User: Here is the target, a DinB-like domain-containing protein from Paenibacillus: MDTTITRNNDEIRRNFELTLERYLQELELMSDAQLSYKPSDIEWSVGQMYQHLIQSAMKMHLANVRLCISADEDSGKKKNQGKTETGEAVFAQTSFPPIRIRVPASPEYTPLQPDGRESIIQGFNEVSDEMRRMELLLEGTTQECTLAHPSFGGLNAEEWFALVEMHYRHHFLQLERLKMAWEERVQR

And the starting 63-residue minibinder: EEEEIDLSKMTEEEQKEFLARHFPDFREFMGSSSSSSFSSAEDISDEELRAGLKFLALFERAQ

The two are predicted to dock like this:
Amino acid sequence: MDTTITRNNDEIRRNFELTLERYLQELELMSDAQLSYKPSDIEWSVGQMYQHLIQSAMKMHLANVRLCISADEDSGKKKNQGKTETGEAVFAQTSFPPIRIRVPASPEYTPLQPDGRESIIQGFNEVSDEMRRMELLLEGTTQECTLAHPSFGGLNAEEWFALVEMHYRHHFLQLERLKMAWEERVQR
Amino acid sequence: EEEEIDLSKMTEEEQKEFLARHFPDFREFMGSSSSSSFSSAEDISDEELRAGLKFLALFERAQ
Repeated sequence: MDTTITRNNDEIRRNFELTLERYLQELELMSDAQLSYKPSDIEWSVGQMYQHLIQSAMKMHLANVRLCISADEDSGKKKNQGKTETGEAVFAQTSFPPIRIRVPASPEYTPLQPDGRESIIQGFNEVSDEMRRMELLLEGTTQECTLAHPSFGGLNAEEWFALVEMHYRHHFLQLERLKMAWEERVQR
Repeated sequence: EEEEIDLSKMTEEEQKEFLARHFPDFREFMGSSSSSSFSSAEDISDEELRAGLKFLALFERAQ
């Protein structure tokens, strides 16, 4: 028996909703000034981090869940690309390593500030609705088709789904750093 | 403890080496007609580097 079986999709969706609830609670406590505050020219605001969370979930992770599901429904097709060593480790631990990667400052590489808190709330609600839709569709999949992740290798639909929750949990580290930077802004 | 990797302090060659080591399947992810993974910095064009940095910033865990 496979002793590395992690969480089922219901558990992943529930944990995502708890994480999202915390992000929304923090948003409610922030002023518009805090939401848009950049600690330096090369760091993101909380608003930009929230945009990143919405964009990555909707345009990559959940989009790939849907593509994998569609491919599994095409009877007779089977792709079984394995994970990389990094992918195996991340999924065995069900978490990203505590590593931050800083890229060069550029408008091209920087998430846009949100139009306002309401656009963030709408975006998070869209991610939440899509998570519930994908949870239902995953019930019938064979988990045989994979799509490549740049670092983790071939991932099936359930693994792309799990990434949303892991990625959201990972960014709590950044949220806490940004809250601390906001509190310290007046001491300088 | 959180580890930081700061690509803004690296040369382009070092950035390509990072991409090749940690994101070897980036081409396949992007749907390139070349299906080979990155094996070294020499395999990575300047345009692929820009796309990789954009991916890290906008779709992965970069900040």

Where do they meet?

Expert: The binder's N-terminal strand pairs with the target around Pro98 to Arg102. Its second helix lies by target Met60 and Pro150, its third reaches Tyr109, and its tail approaches Phe96 and His167. All structures and binding effects here are computed, not measured. Each step mutates the incumbent, the best design so far, and is compared with it.

User: What does p.Ser8Leu + p.Arg50Gln + p.Lys54Phe do?

Expert: Predicted affinity falls sharply, and the starting design stays. Binder Ser8, in a loop, rests against target Pro104, while Lys54 in the third helix lies along target Glu108 and Tyr109, and Arg50 only grazes Tyr109. Bulky hydrophobic groups may fit poorly at 8 or 54, but the variant has no reliable modelled placement to check.

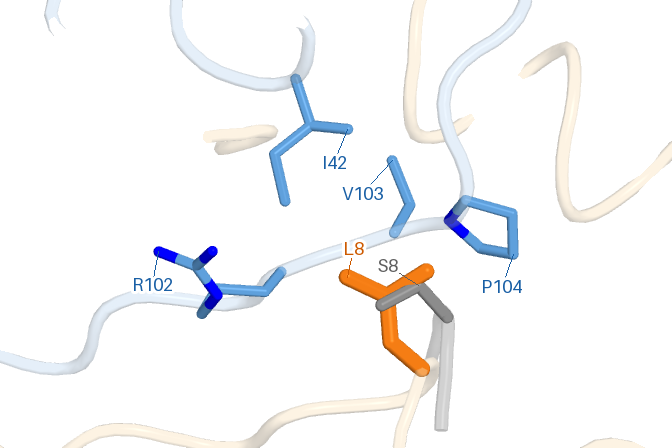
Binder p.Ser8Leu near target Arg102, Val103 and Pro104, with the old side chain gray, the new one orange and target residues blue. The close-ups each come from a single predicted structure, whose polar contacts are dashed; a bond that most other predictions lack is treated as absent in the text.

User: And p.Leu7Tyr + p.Phe29Ile + p.Arg50Ile?

Expert: This is a much poorer predicted binder, with no trustworthy docking, so it is dropped. Binder Leu7, just past the strand, nestles against target Ile101 and Val103, and Phe29 in the second helix covers target Met60 and Pro150. Tyrosine could crowd the first patch, or isoleucine underfill the second.

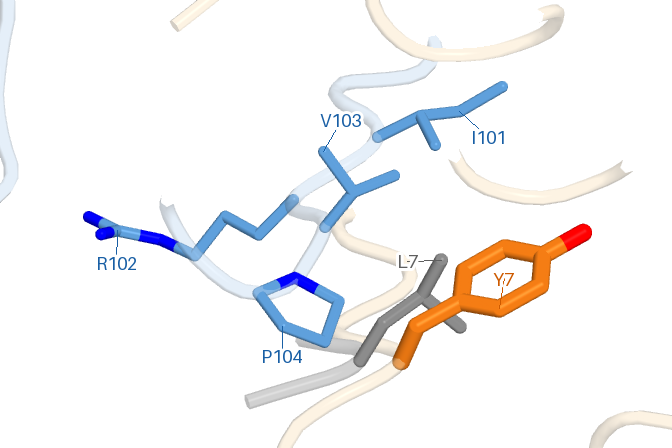
Binder p.Leu7Tyr beside target Ile101, Arg102, Val103 and Pro104.

User: What about p.Phe23Tyr + p.Ser34Pro + p.Arg61Leu?

Expert: It comes out ahead in the prediction and becomes the incumbent. In the binder's tail, Arg61 touches target Phe96, whereas Leu61 settles against target Ile101 and His170. Tyr23 keeps its loop's contacts with target Pro150 and Ser151, and position 34 has no lasting contact either way. Leucine plausibly suits these nonpolar and ring surfaces better than a charge, though no mutation is tested alone.

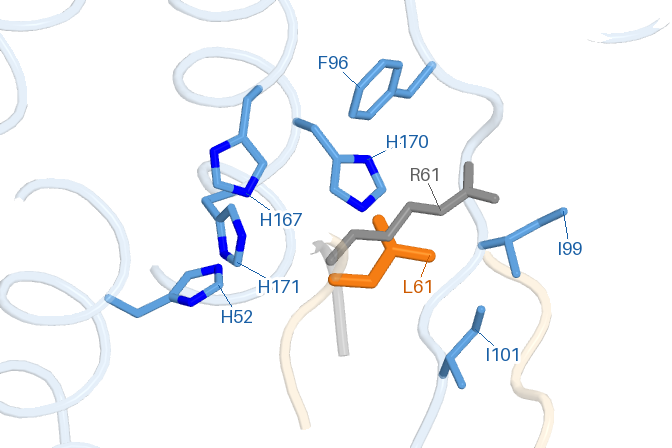
Binder p.Arg61Leu among target Phe96, Ile101, His167 and His170.

User: How does p.Asp25Leu + p.Arg50Ile + p.Leu53Val fare?

Expert: It is predicted to be tolerated, without displacing the incumbent. Binder Leu25 loses aspartate's hydrogen bond to target Gln81, but keeps the backbone bond to Pro150 and adds contact with Gly153. Binder Val53 trades target Pro104 for Val103 and Tyr109, Ile50 makes no lasting contact, and Leu7 loses its side-chain packing. Gains and losses may cancel.

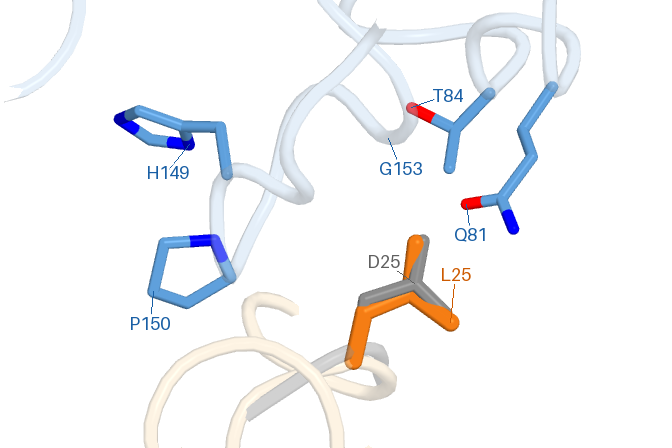
Binder p.Asp25Leu near target Gln81, Pro150 and Gly153.

User: What happens with p.Glu2Gln + p.Phe59Asn + p.Gln63Ala?

Expert: The result is a predicted loss, so the incumbent stands. At binder position 2, the salt bridge to target Arg177 becomes a neutral hydrogen bond. Binder Asn59 still touches target Met60 but leaves Ser56, and terminal Ala63 cannot make glutamine's side-chain bond to the backbone of target Val103. New backbone bonds form, but apparently do not make up for the lost charge pairing and ring.

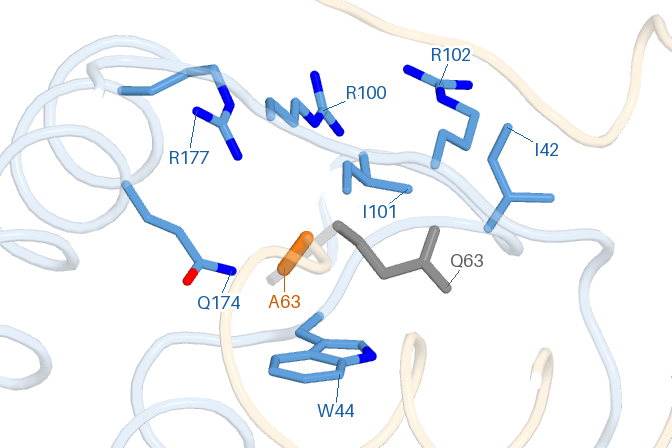
Binder p.Gln63Ala with target Trp44, Arg100, Gln174 and Arg177.

User: And p.Arg50Glu + p.Leu56Ile + p.Glu60Asp?

Expert: Predicted affinity rises, and all three are carried forward. Binder Glu50 now lies against target Tyr109 and hydrogen-bonds to it, despite the like charge of nearby Glu108. Binder Ile56 keeps leucine's contacts with target Ile101 and Val103. The shorter binder Asp60 gives up a bond to target His149, while its backbone bonds to His52 as well as His167. Binder Leu61 also gains a backbone bond to target Ile101, so better seating of the tail may contribute.

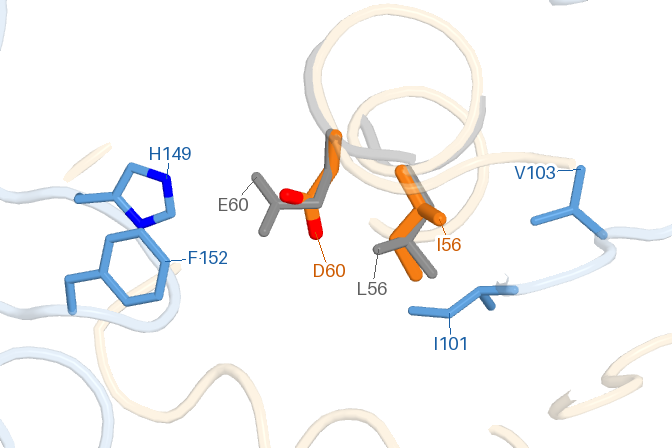
Binder p.Glu60Asp + p.Leu56Ile near target Ile101, Val103 and His149.

User: What does p.Phe26Leu + p.Leu58Lys give?

Expert: It gives a predicted gain and takes over as incumbent. In the second helix, binder Leu26 still touches target Pro150. In the third, Lys58 keeps the backbone bond to target His52 but loses leucine's contact with Tyr109. Elsewhere, binder Tyr23 reaches target Ile101, and binder Phe55 reaches target His149. The benefit may be indirect, since the mutated residues' own contacts do not explain it.

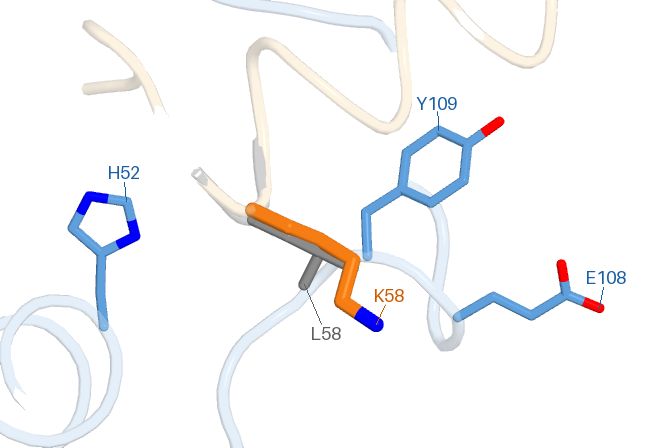
Binder p.Leu58Lys beside target His52, Glu108 and Tyr109.

User: How about p.Glu28Ala + p.Phe29Tyr?

Expert: Predicted affinity holds roughly level, and neither is kept. Binder Ala28 only brushes target Ala148, where glutamate makes fuller contact. Binder Tyr29 covers target Met60, Ala148 and Pro150 just as phenylalanine does, suggesting there is room for a hydroxyl.

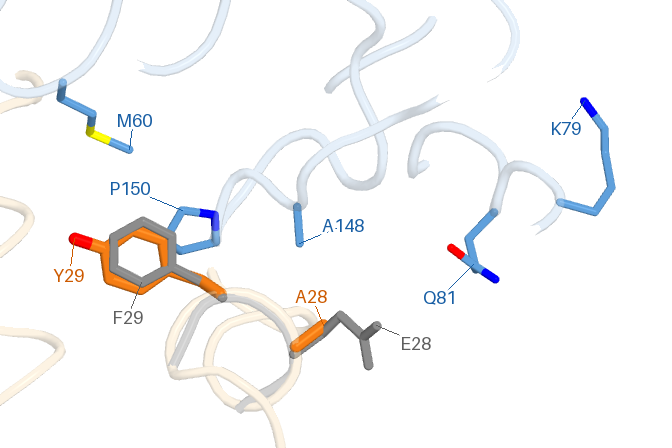
Binder p.Phe29Tyr + p.Glu28Ala near target Met60, Ala148 and Pro150.

User: And p.Phe18Leu + p.Asp60Ser + p.Gln63His?

Expert: The set is predicted to be severely damaging and is discarded. In the incumbent, Phe18 of the first helix leans on target Ile101, and Asp60 bonds through its backbone to target His167. Binder Gln63 touches target Trp44 and hydrogen-bonds with Ile42, Ile101, Arg102 and Arg177. A rigid histidine ring may not reproduce that network, but the variant's placement is too uncertain to assign blame.

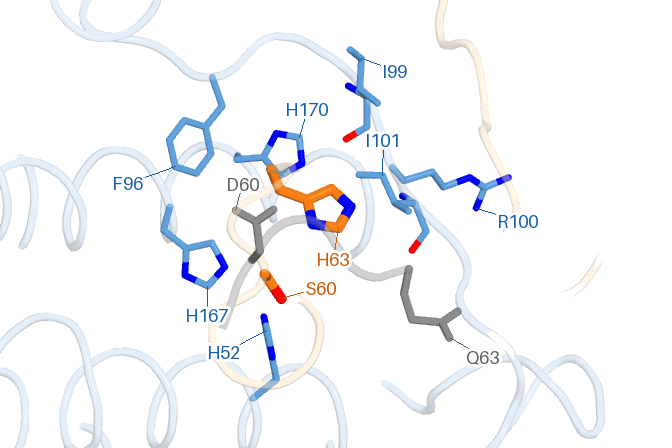
Binder p.Gln63His + p.Asp60Ser overlaid on the incumbent's pose, near target His52, Arg100, Ile101 and His167.

User: What comes of p.Ile5Phe + p.Lys58Gln + p.Phe59Ile?

Expert: It comes out far behind in the prediction, leaving the incumbent in place. Binder Phe5 preserves the strand pairing and contact with target Ile99. Binder Gln58 touches target Tyr109 but loses the backbone bond to His52, and binder Ile59 keeps target Met60 while swapping Ser56 for Pro150. Binder Leu7 also slips off target Ile101. Both replacements of Phe59 lose Ser56, hinting that the ring matters, though these shifts hardly explain so large a drop.

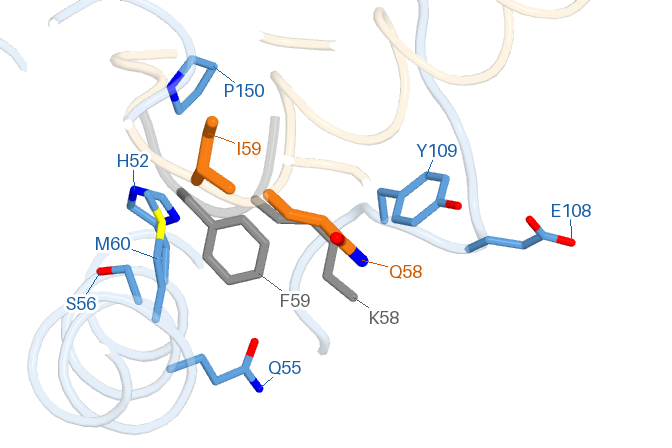
Binder p.Phe59Ile + p.Lys58Gln with target His52, Ser56, Met60, Tyr109 and Pro150.

User: What about p.Glu4Gln + p.Leu53Val + p.Phe55Arg?

Expert: There is a large predicted loss, with no dependable docked structure, and nothing is kept. In the incumbent's strand, Glu4 forms salt bridges with target Arg100 and Arg102, which neutral glutamine cannot. Binder Phe55 lies on target Met60, His149 and Pro150, a largely nonpolar patch where arginine's charge would probably be costly. Val53 appears in an earlier tolerated set, so the other two are likelier causes.

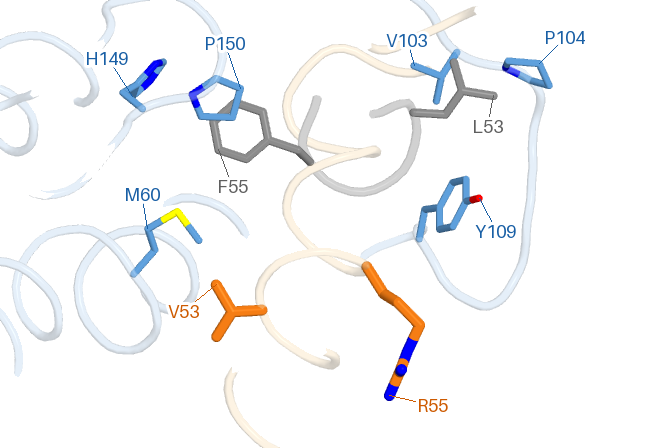
Binder p.Leu53Val + p.Phe55Arg overlaid on the incumbent's pose, near target Met60, Val103, Pro104 and Pro150.

User: And p.Glu3Ile + p.Phe29Tyr + p.Ser32Lys?

Expert: The prediction barely moves, nor does the incumbent change. Binder position 3 pairs with target Pro98 and Arg100 through backbone atoms, which isoleucine supplies too. Binder Tyr29 keeps target Met60 and Pro150 but loses Ala148, and loop position 32 has no lasting contact before or after.

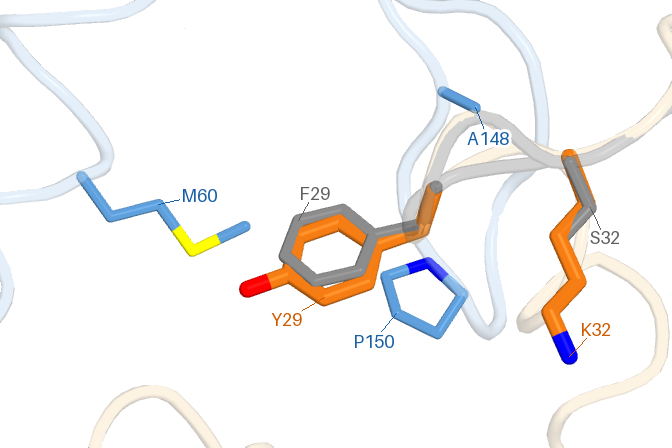
Binder p.Phe29Tyr + p.Ser32Lys, with target Met60, Ala148 and Pro150.

User: How does p.Glu12Lys + p.Phe29Tyr do?

Expert: It is about as good a predicted binder, so the incumbent remains. Binder position 12, in the first helix, stays clear of the target with either charge. Binder Tyr29 matches phenylalanine's contacts with target Met60, Ala148 and Pro150, so either ring seems to serve.

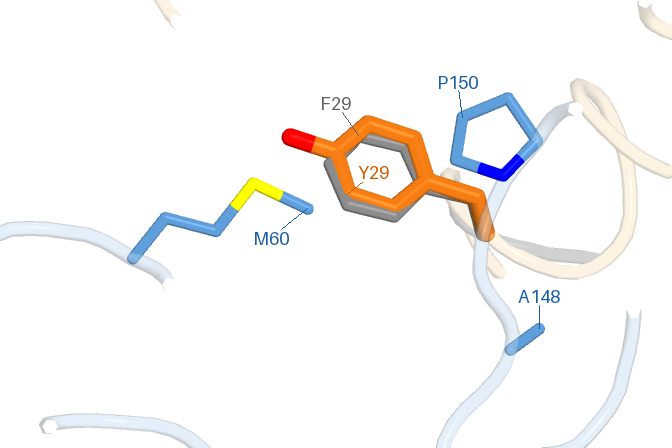
Binder p.Phe29Tyr beside target Met60, Ala148 and Pro150.

User: What of p.Phe29Asn + p.Leu61Glu + p.Gln63Asn?

Expert: Predicted affinity falls, and these are not adopted. Binder Asn29 bonds to the backbone of target Ala148 but abandons Met60. Binder Glu61 gains a hydrogen bond to target His170 while losing Phe96 and the backbone bond to Ile101. The shorter binder Asn63 rearranges the terminal network, losing target Ile101 and Arg177 and gaining Val103 and Gln174. The new polar bonds seem a poor exchange for hydrophobic packing.

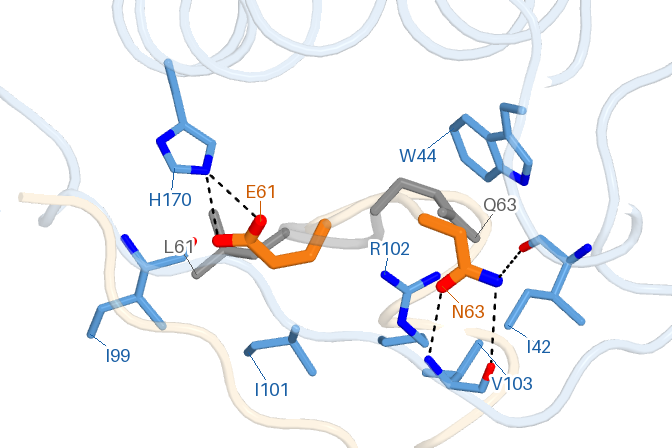
Binder p.Gln63Asn + p.Leu61Glu among target Ile42, Trp44, Ile101, Arg102 and His170.

User: And p.Glu2Leu + p.Asp6Ser + p.Ala62Leu?

Expert: Predicted affinity drops steeply, no convincing complex emerges, and the incumbent stays. Leucine cannot make binder Glu2's salt bridge to target Arg177, and serine removes binder Asp6's negative charge beside target Arg102. Binder Ala62 sits against target Trp44, where leucine may be too large. Any of these could contribute.

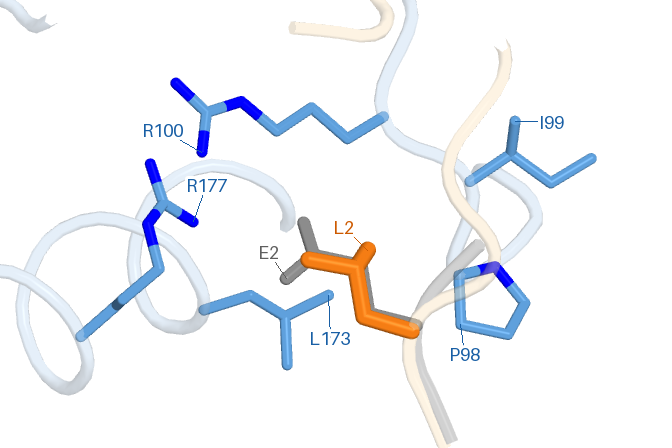
Binder p.Glu2Leu near target Arg100, Leu173 and Arg177.

User: Which design is best overall?

Expert: The incumbent from the seventh step, a far better predicted binder than the start, with a confidently modelled interface. It carries p.Phe23Tyr + p.Phe26Leu + p.Ser34Pro + p.Arg50Glu + p.Leu56Ile + p.Leu58Lys + p.Glu60Asp + p.Arg61Leu.

Its sequence is: EEEEIDLSKMTEEEQKEFLARHYPDLREFMGSSPSSSFSSAEDISDEELEAGLKFIAKFDLAQ

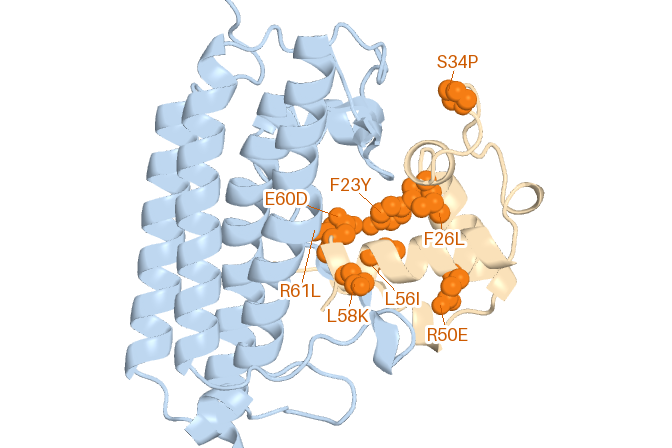
The whole final complex, with the target pale blue, the binder pale orange and side chains that differ from the start as orange spheres.

User: So what does this target want from a binder?

Expert: The predictions favor a strand paired with target Pro98 to Arg102, with acidic binder residues at 2 and 4 facing target Arg177, Arg100 and Arg102. They favor aromatic rings at binder 29, 55 and 59 over target Met60 and its surroundings, and aliphatic side chains at 7, 56 and 61 against target Ile101 and its neighbors. Binder Glu50 at target Tyr109, a small residue at 62 and glutamine at 63 complete the preferred pattern, while binder positions 3, 12 and 32 appear permissive.

They disfavor neutralizing the N-terminal acids, putting polar or charged groups in place of the rings or Leu61, and adding bulk at binder 7, 8 or 62. Because the mutations come in groups, each single-position preference remains an inference.